# Designing a minibinder against a FlaF protein

An aspartate sits on a helix of the target, about one turn from a phenylalanine and a leucine, so that a negative charge lies right beside an oily patch. The target is a flagellar FlaF family protein from Haematospirillum, possibly just one domain of it. The binder has 84 residues and three helices.

Target sequence: MSARTLSETCEGEALALFLVSDAISLAEEKGDQALMDAAIEKNLDIWLTVKAHCITGSTIFPQHIRNNLMALADYVSRETALIMQGNGGNRSRSLAAINLQIAEGLLESVRNSEVSNDNALENSEKEMHGTLEDSAVH

Starting binder: MSKALLRLKNKFSLEEMEDALKRMPSRLGKLVDELVDVAMDDDDDDDEEKEEKIEEIIESIAKSARRYARMYKGFKKVKKAMEQ

Computed backbone of the complex, before any changes:
Amino acid sequence: MSARTLSETCEGEALALFLVSDAISLAEEKGDQALMDAAIEKNLDIWLTVKAHCITGSTIFPQHIRNNLMALADYVSRETALIMQGNGGNRSRSLAAINLQIAEGLLESVRNSEVSNDNALENSEKEMHGTLEDSAVH
Amino acid sequence: MSKALLRLKNKFSLEEMEDALKRMPSRLGKLVDELVDVAMDDDDDDDEEKEEKIEEIIESIAKSARRYARMYKGFKKVKKAMEQ
């Protein structure tokens, strides 16, 4: 995969994550479960695409980054099922926060691929782990 | 057109993307409102906790502003591609 193709793929995935994170936030603000269900279904589809790219090697990310992204996709799948079954609580806010951090990391990886790759995404995953633990407390 | 742009087009209408862009300044404004509320809260007796919370919100504002700038640039590329 060329550097240009990787850049376009990461930019598209990052923008999709941002857009669906905004859709989740809007559904929360309106208290609209139909909007929420639509948003988290789109979110799951995006994450399954990310996971597929990690499994098939359609990305140049190192294996430890791919493993982390696949684990996050599995987490998103479990949380989505719980939200749709009515066990939402603060789960949707956690999904939106994860998306924003990963999207930022993907865009940093694109910017850094011209000089050094992976540091930005790895930092976002460390920040996401801390955020996830804080969310799990409440 | 890349596969990522094609998938984005299939998941989000141009109107949905434009509406998300319109909400970005408003969501940043809510962080600023939270900062002001925390800074002006006279009921908080613990100055160290208050200062830590202020610093956390300021850091969140900076991250959010930088994130929105990056996402705005990416969105302009997608919007241009979808209008062709």

Every statement about binding here comes from a computed assessment of a modelled interface, and neither structures nor outcomes are measured. Each design makes replacements in the binder and is compared with the reference, the best design up to that point.

## Design 1: R23->E and Y68->H

Do R23->E and Y68->H together hurt or help binding?

Prediction: They hurt, and the reference stays.

In the binder's second helix, R23 forms a salt bridge with target D22 and rests against target L26. Y68, in the third helix, has no lasting contact. The variant cannot be placed reliably on the target. A glutamate facing an aspartate plausibly causes repulsion, but the two replacements cannot be judged separately.

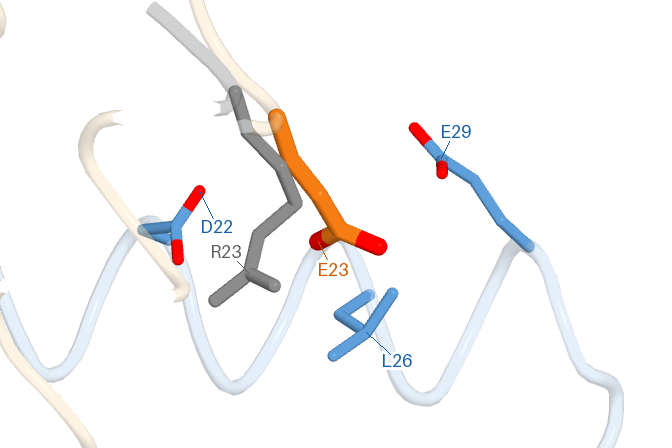
R23->E near target D22, L26 and E29, with the variant laid onto the earlier pose, the old side chain gray, the new one orange and target residues blue. In every panel, a dashed line is a polar contact in that particular model; the text counts only contacts that most of the models share.

## Design 2: M71->Y

Might the M71->Y variant be expected to bind more poorly?

Prediction: No; binding should be similar, so methionine stays.

Binder M71, in the third helix, touches target L15 and F18. Tyrosine keeps F18 and trades L15 for target A103 and L107, while binder A20 and L21 also come against F18. One set of nonpolar contacts seems to stand in for another.

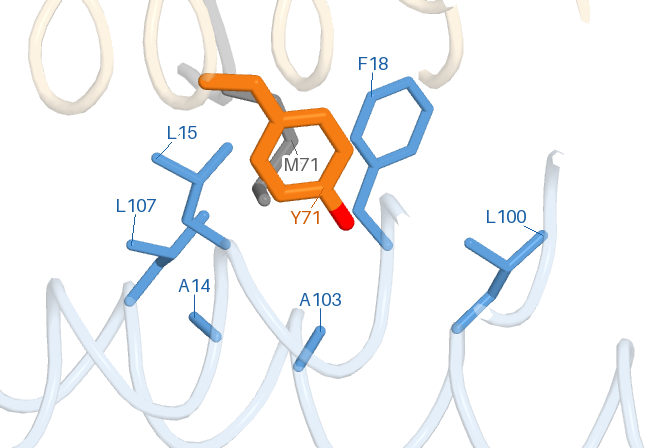
M71->Y among target L15, F18, A103 and L107.

## Design 3: A20->V and Y68->F

Should A20->V with Y68->F be considered a gain-of-binding variant?

Prediction: No, binding is about level, and neither replacement is kept.

Binder A20, in the second helix, lies against target D22. The larger valine also reaches target L19, but binder M71 loses target L15, which may offset the gain. F68 stays clear of the target, as the tyrosine does.

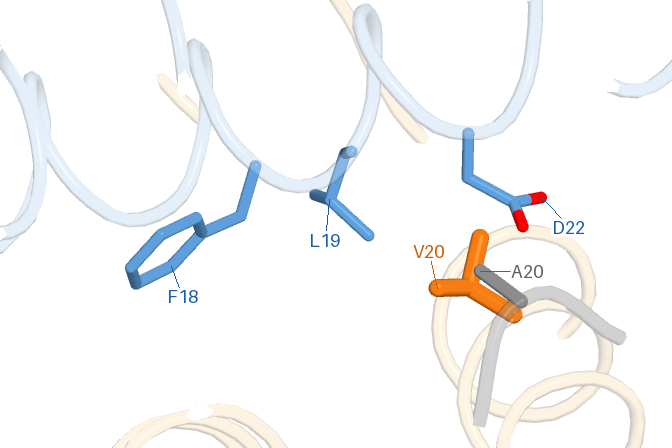
A20->V beside target F18, L19 and D22.

## Design 4: K30->Y

Does K30->Y hurt or help binding?

Prediction: Neither, and the reference is unchanged.

Binder K30, further along the second helix, pairs with target E29. Tyrosine gives up that salt bridge and finds no other partner. The pair apparently contributes little, as is common where water competes for exposed charges.

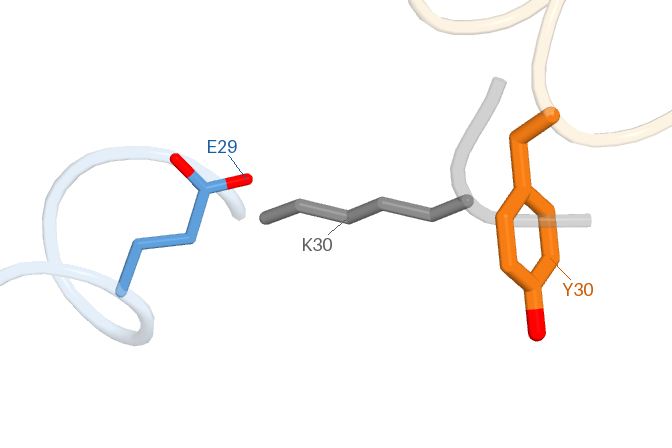
K30->Y near target E29.

## Design 5: K30->R

Would we expect K30->R to weaken binding?

Prediction: No; it should bind much as before, and lysine stays.

Arginine preserves the positive charge and the salt bridge to target E29. With lysine, tyrosine and arginine all faring alike, binder position 30 looks tolerant.

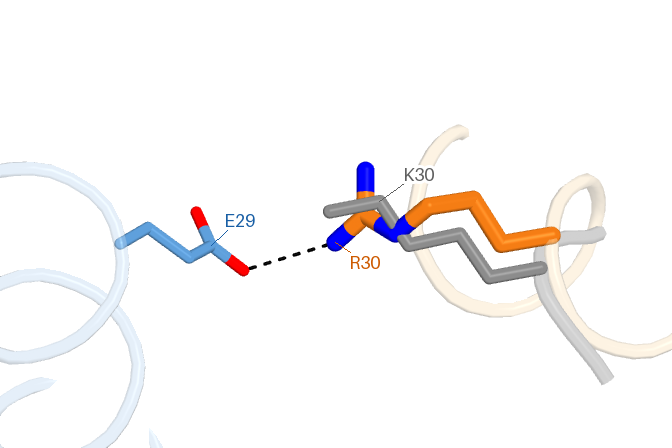
K30->R near target E29.

## Design 6: M24->Q and R66->L

Does M24->Q with R66->L count as a gain-of-binding variant?

Prediction: Yes, it gains binding and becomes the reference.

Binder M24, in the second helix, has no stable partner, whereas glutamine forms a hydrogen bond with target D22. An amide can donate to a carboxylate in a way that methionine cannot. In the third helix, leucine gives up the salt bridge from R66 to target E104 and makes no lasting contact. The new hydrogen bond is an attractive explanation, but the gain belongs to the pair.

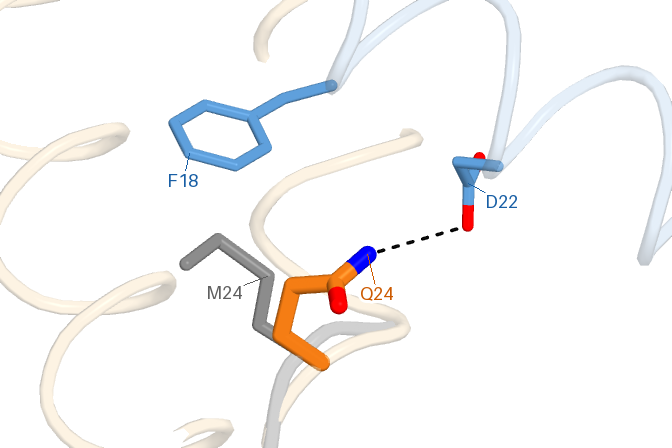
M24->Q beside target F18 and D22.

## Design 7: K11->L

Is K11->L a help or a hindrance to binding?

Prediction: A help, and the new reference carries it.

Binder K11, at the end of the first helix, makes a backbone hydrogen bond with target K42 and a salt bridge with target D45. Leucine retains the hydrogen bond and nestles against target D45 and I46, while binder F12 loses touch with target A16 and I46. Covering this surface with a nonpolar side chain seems worth more than the charge pair.

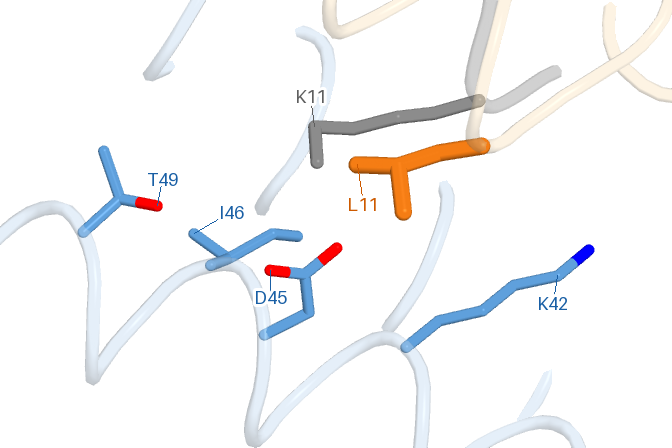
K11->L among target K42, D45, I46 and T49.

## Design 8: R23->K and R67->M

Might R23->K with R67->M be expected to bind more poorly?

Prediction: Yes, far poorer binding is expected, and both arginines stay.

Binder R23 meets target D22 and L26, and R67, in the third helix, lies along target F18 and L100. After the replacements, no trustworthy docked arrangement emerges. Lysine keeps the charge and methionine keeps a long nonpolar stem, yet both lack arginine's flat, hydrogen-bonding tip. That may matter at either position or at both.

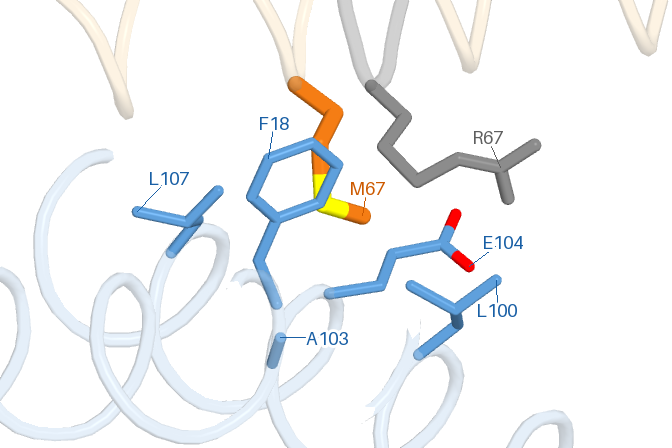
R67->M among target F18, L100, E104 and L107.

## Design 9: R27->E

Should R27->E be considered a gain-of-binding replacement?

Prediction: No, it loses a great deal of binding and is dropped.

From the second helix, binder R27 bridges target D22 and E29. Glutamate removes those attractions and puts a negative charge near E29. Binder K30 picks up a salt bridge to E29, and binder K77 and V78 touch target E11 and L15, without making up the loss. This acidic stretch appears to need a positive partner here.

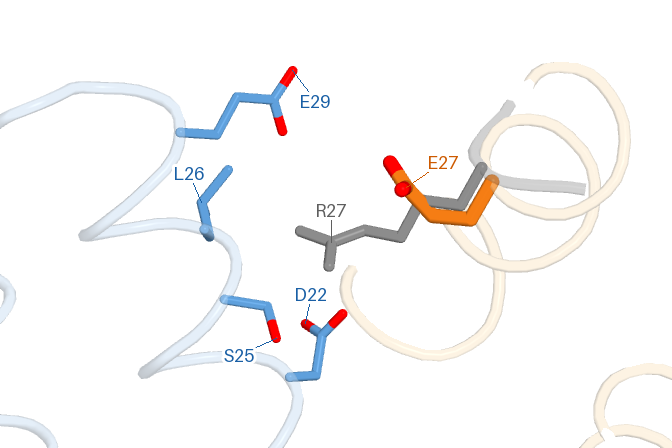
R27->E facing target D22, S25, L26 and E29.

## Design 10: Q24->Y

Does Q24->Y hurt or help binding?

Prediction: It hurts badly, so glutamine stays.

Tyrosine loses the hydrogen bond from binder Q24 to target D22 and settles on nothing else, although binder R67 gains a salt bridge to target E104. Tyrosine can donate a hydrogen bond too, but its rigid ring probably puts the hydroxyl in the wrong place.

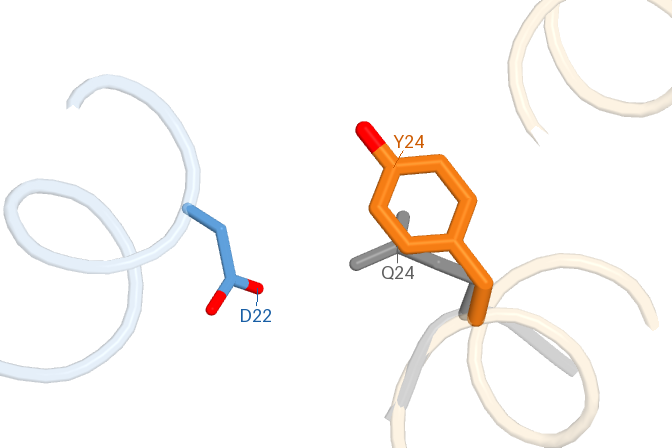
Q24->Y near target D22.

## Design 11: Q24->R

Would we expect poorer binding from Q24->R?

Prediction: Yes, much poorer, and the reference holds.

Arginine might seem a natural successor to the glutamine that bonds with target D22, yet the model finds no dependable placement for this binder. Perhaps the longer side chain crowds binder R23 and R27, which already engage D22. Together with the tyrosine result, this suggests that fit matters more than charge at position 24.

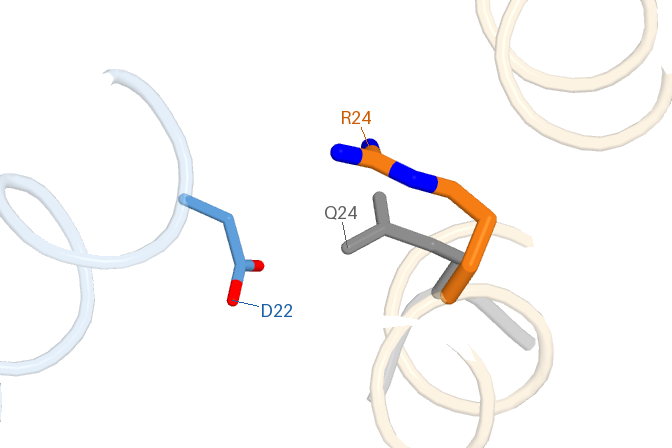
Q24->R near target D22.

## Design 12: L5->Y

Is L5->Y a gain-of-binding replacement?

Prediction: Yes, binding improves, and this design becomes the reference.

Binder L5, early in the first helix, makes no consistent contact. Tyrosine lies over target G12 and forms a hydrogen bond with target E11. Glycine has no side chain, so it leaves an open patch of helix that a flat ring can cover, which probably contributes to the gain.

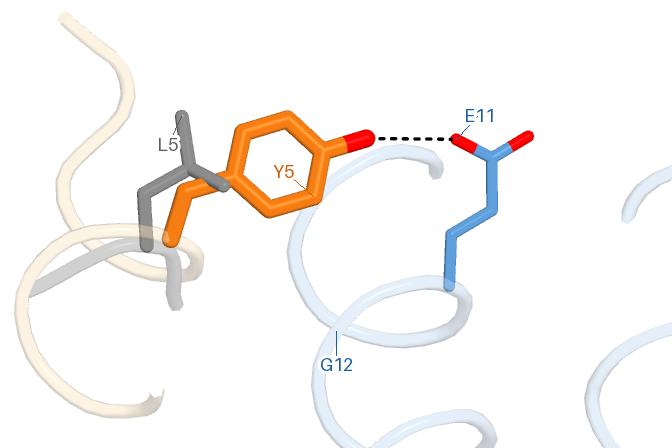
L5->Y beside target E11 and G12.

## Design 13: K63->R

Does K63->R strengthen or weaken binding?

Prediction: Neither, so lysine stays.

Binder K63, in the third helix, only grazes target E104, while arginine forms a salt bridge with it. As at position 30, a charge pair in the model need not bring a predicted benefit.

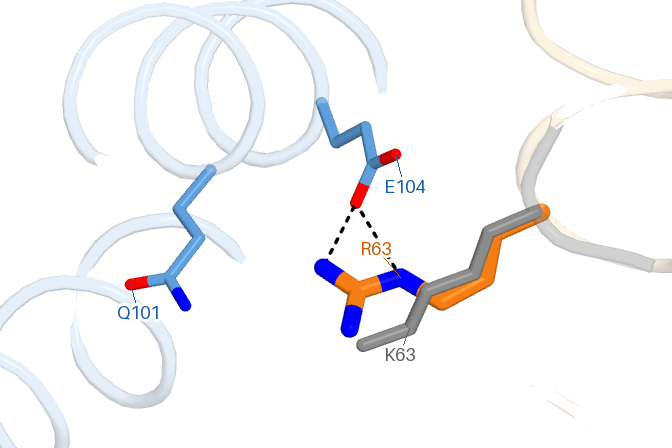
K63->R near target Q101 and E104.

## Design 14: N10->K

Might the N10->K variant be expected to bind less well?

Prediction: No; binding should be similar, and asparagine stays.

Neither side chain engages the target from this spot in the binder's first helix. The added positive charge apparently does little without a partner in reach.

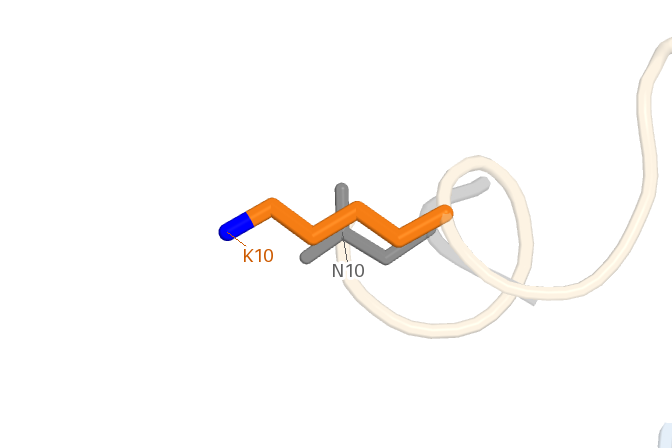
N10->K, with no target residue close enough to be drawn.

## Design 15: L11->F and F12->Y

Should L11->F with F12->Y be considered a gain-of-binding variant?

Prediction: No, it loses binding, and neither replacement is kept.

Binder F11 retains the leucine's backbone hydrogen bond to target K42 and its contact with D45 and I46, and now leans on K42 as well. In the adjoining binder loop, Y12 keeps the phenylalanine's hold on target L19, V20 and K42 and adds a hydrogen bond to the V20 backbone. Binder Y5 also gains packing against target E11. These contacts do not explain the loss, and either replacement could be responsible.

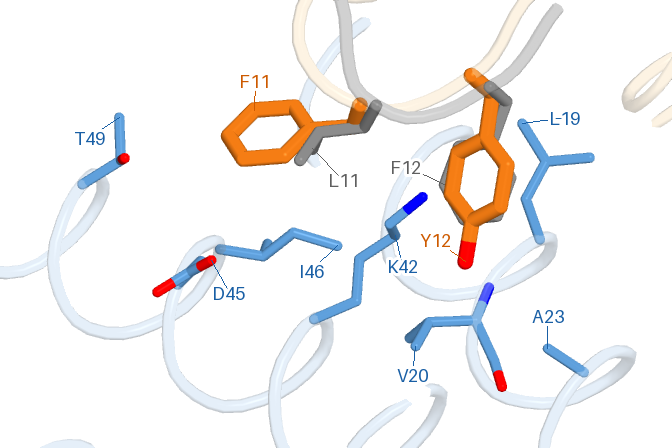
L11->F and F12->Y among target L19, V20, K42, D45 and I46.

## Design 16: M71->A

Does M71->A hurt or help binding?

Prediction: It helps, and alanine joins the reference.

Binder position 71 touches target F18 before and after. Elsewhere, binder Q24 now lies against F18, and binder R67 gains a salt bridge to target E104. Alanine may let these residues settle more closely. Size alone is not a full explanation, since the bulkier tyrosine matches methionine in the starting design.

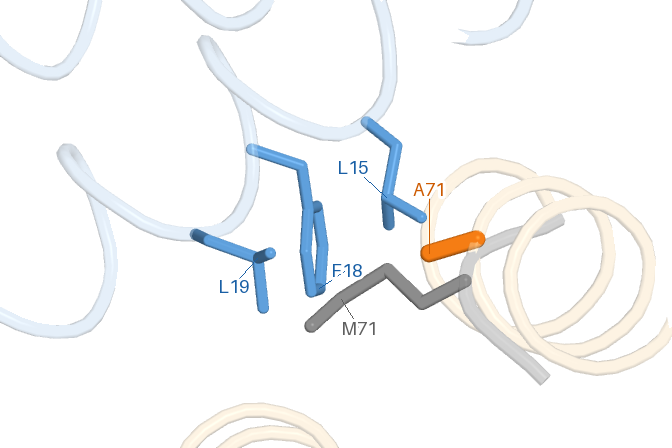
M71->A beside target L15, F18 and L19.

## What this target wants from a binder

The best design overall is design 16, which carries L5->Y, K11->L, M24->Q, R66->L and M71->A. Its modelled interface is confident, and it is predicted to bind far better than the start.

Final binder: MSKAYLRLKNLFSLEEMEDALKRQPSRLGKLVDELVDVAMDDDDDDDEEKEEKIEEIIESIAKSALRYARAYKGFKKVKKAMEQ

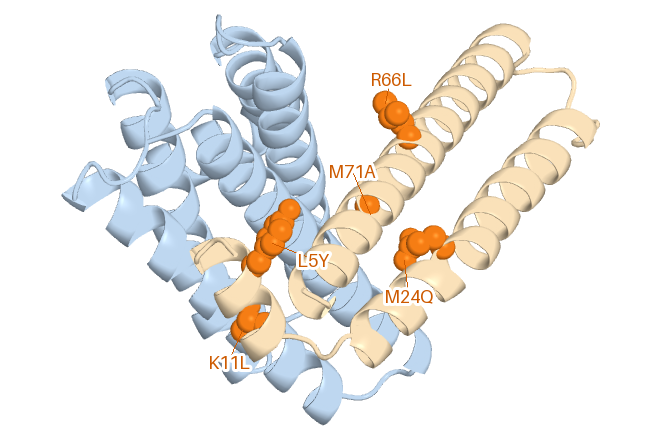
The final complex, with the target pale blue, the binder pale orange and the side chains that differ from the start as orange spheres.

Around target D22 and E29, the predictions favor arginine at binder position 27 and a neutral glutamine at 24. They argue against glutamate at 27 and against tyrosine or arginine at 24. Binder R23, which also meets D22, and R67, which covers target F18 and L100, are best kept, although each is replaced only alongside another residue. Beside F18, a small alanine is favored at binder position 71.

Along the binder's first helix and loop, the predictions favor tyrosine at 5 over target G12, leucine at 11 against target I46 and phenylalanine at 12 against target L19 and V20. Enlarging 11 and 12 together is disfavored. Binder L8 and M17 add nonpolar contact with target L15, A16 and L19, but remain untested.

The replacements tried at binder positions 10, 30 and 63 make little predicted difference. Overall, the predictions favor well-fitted polar side chains around target D22 and snug nonpolar cover nearby over extra salt bridges elsewhere.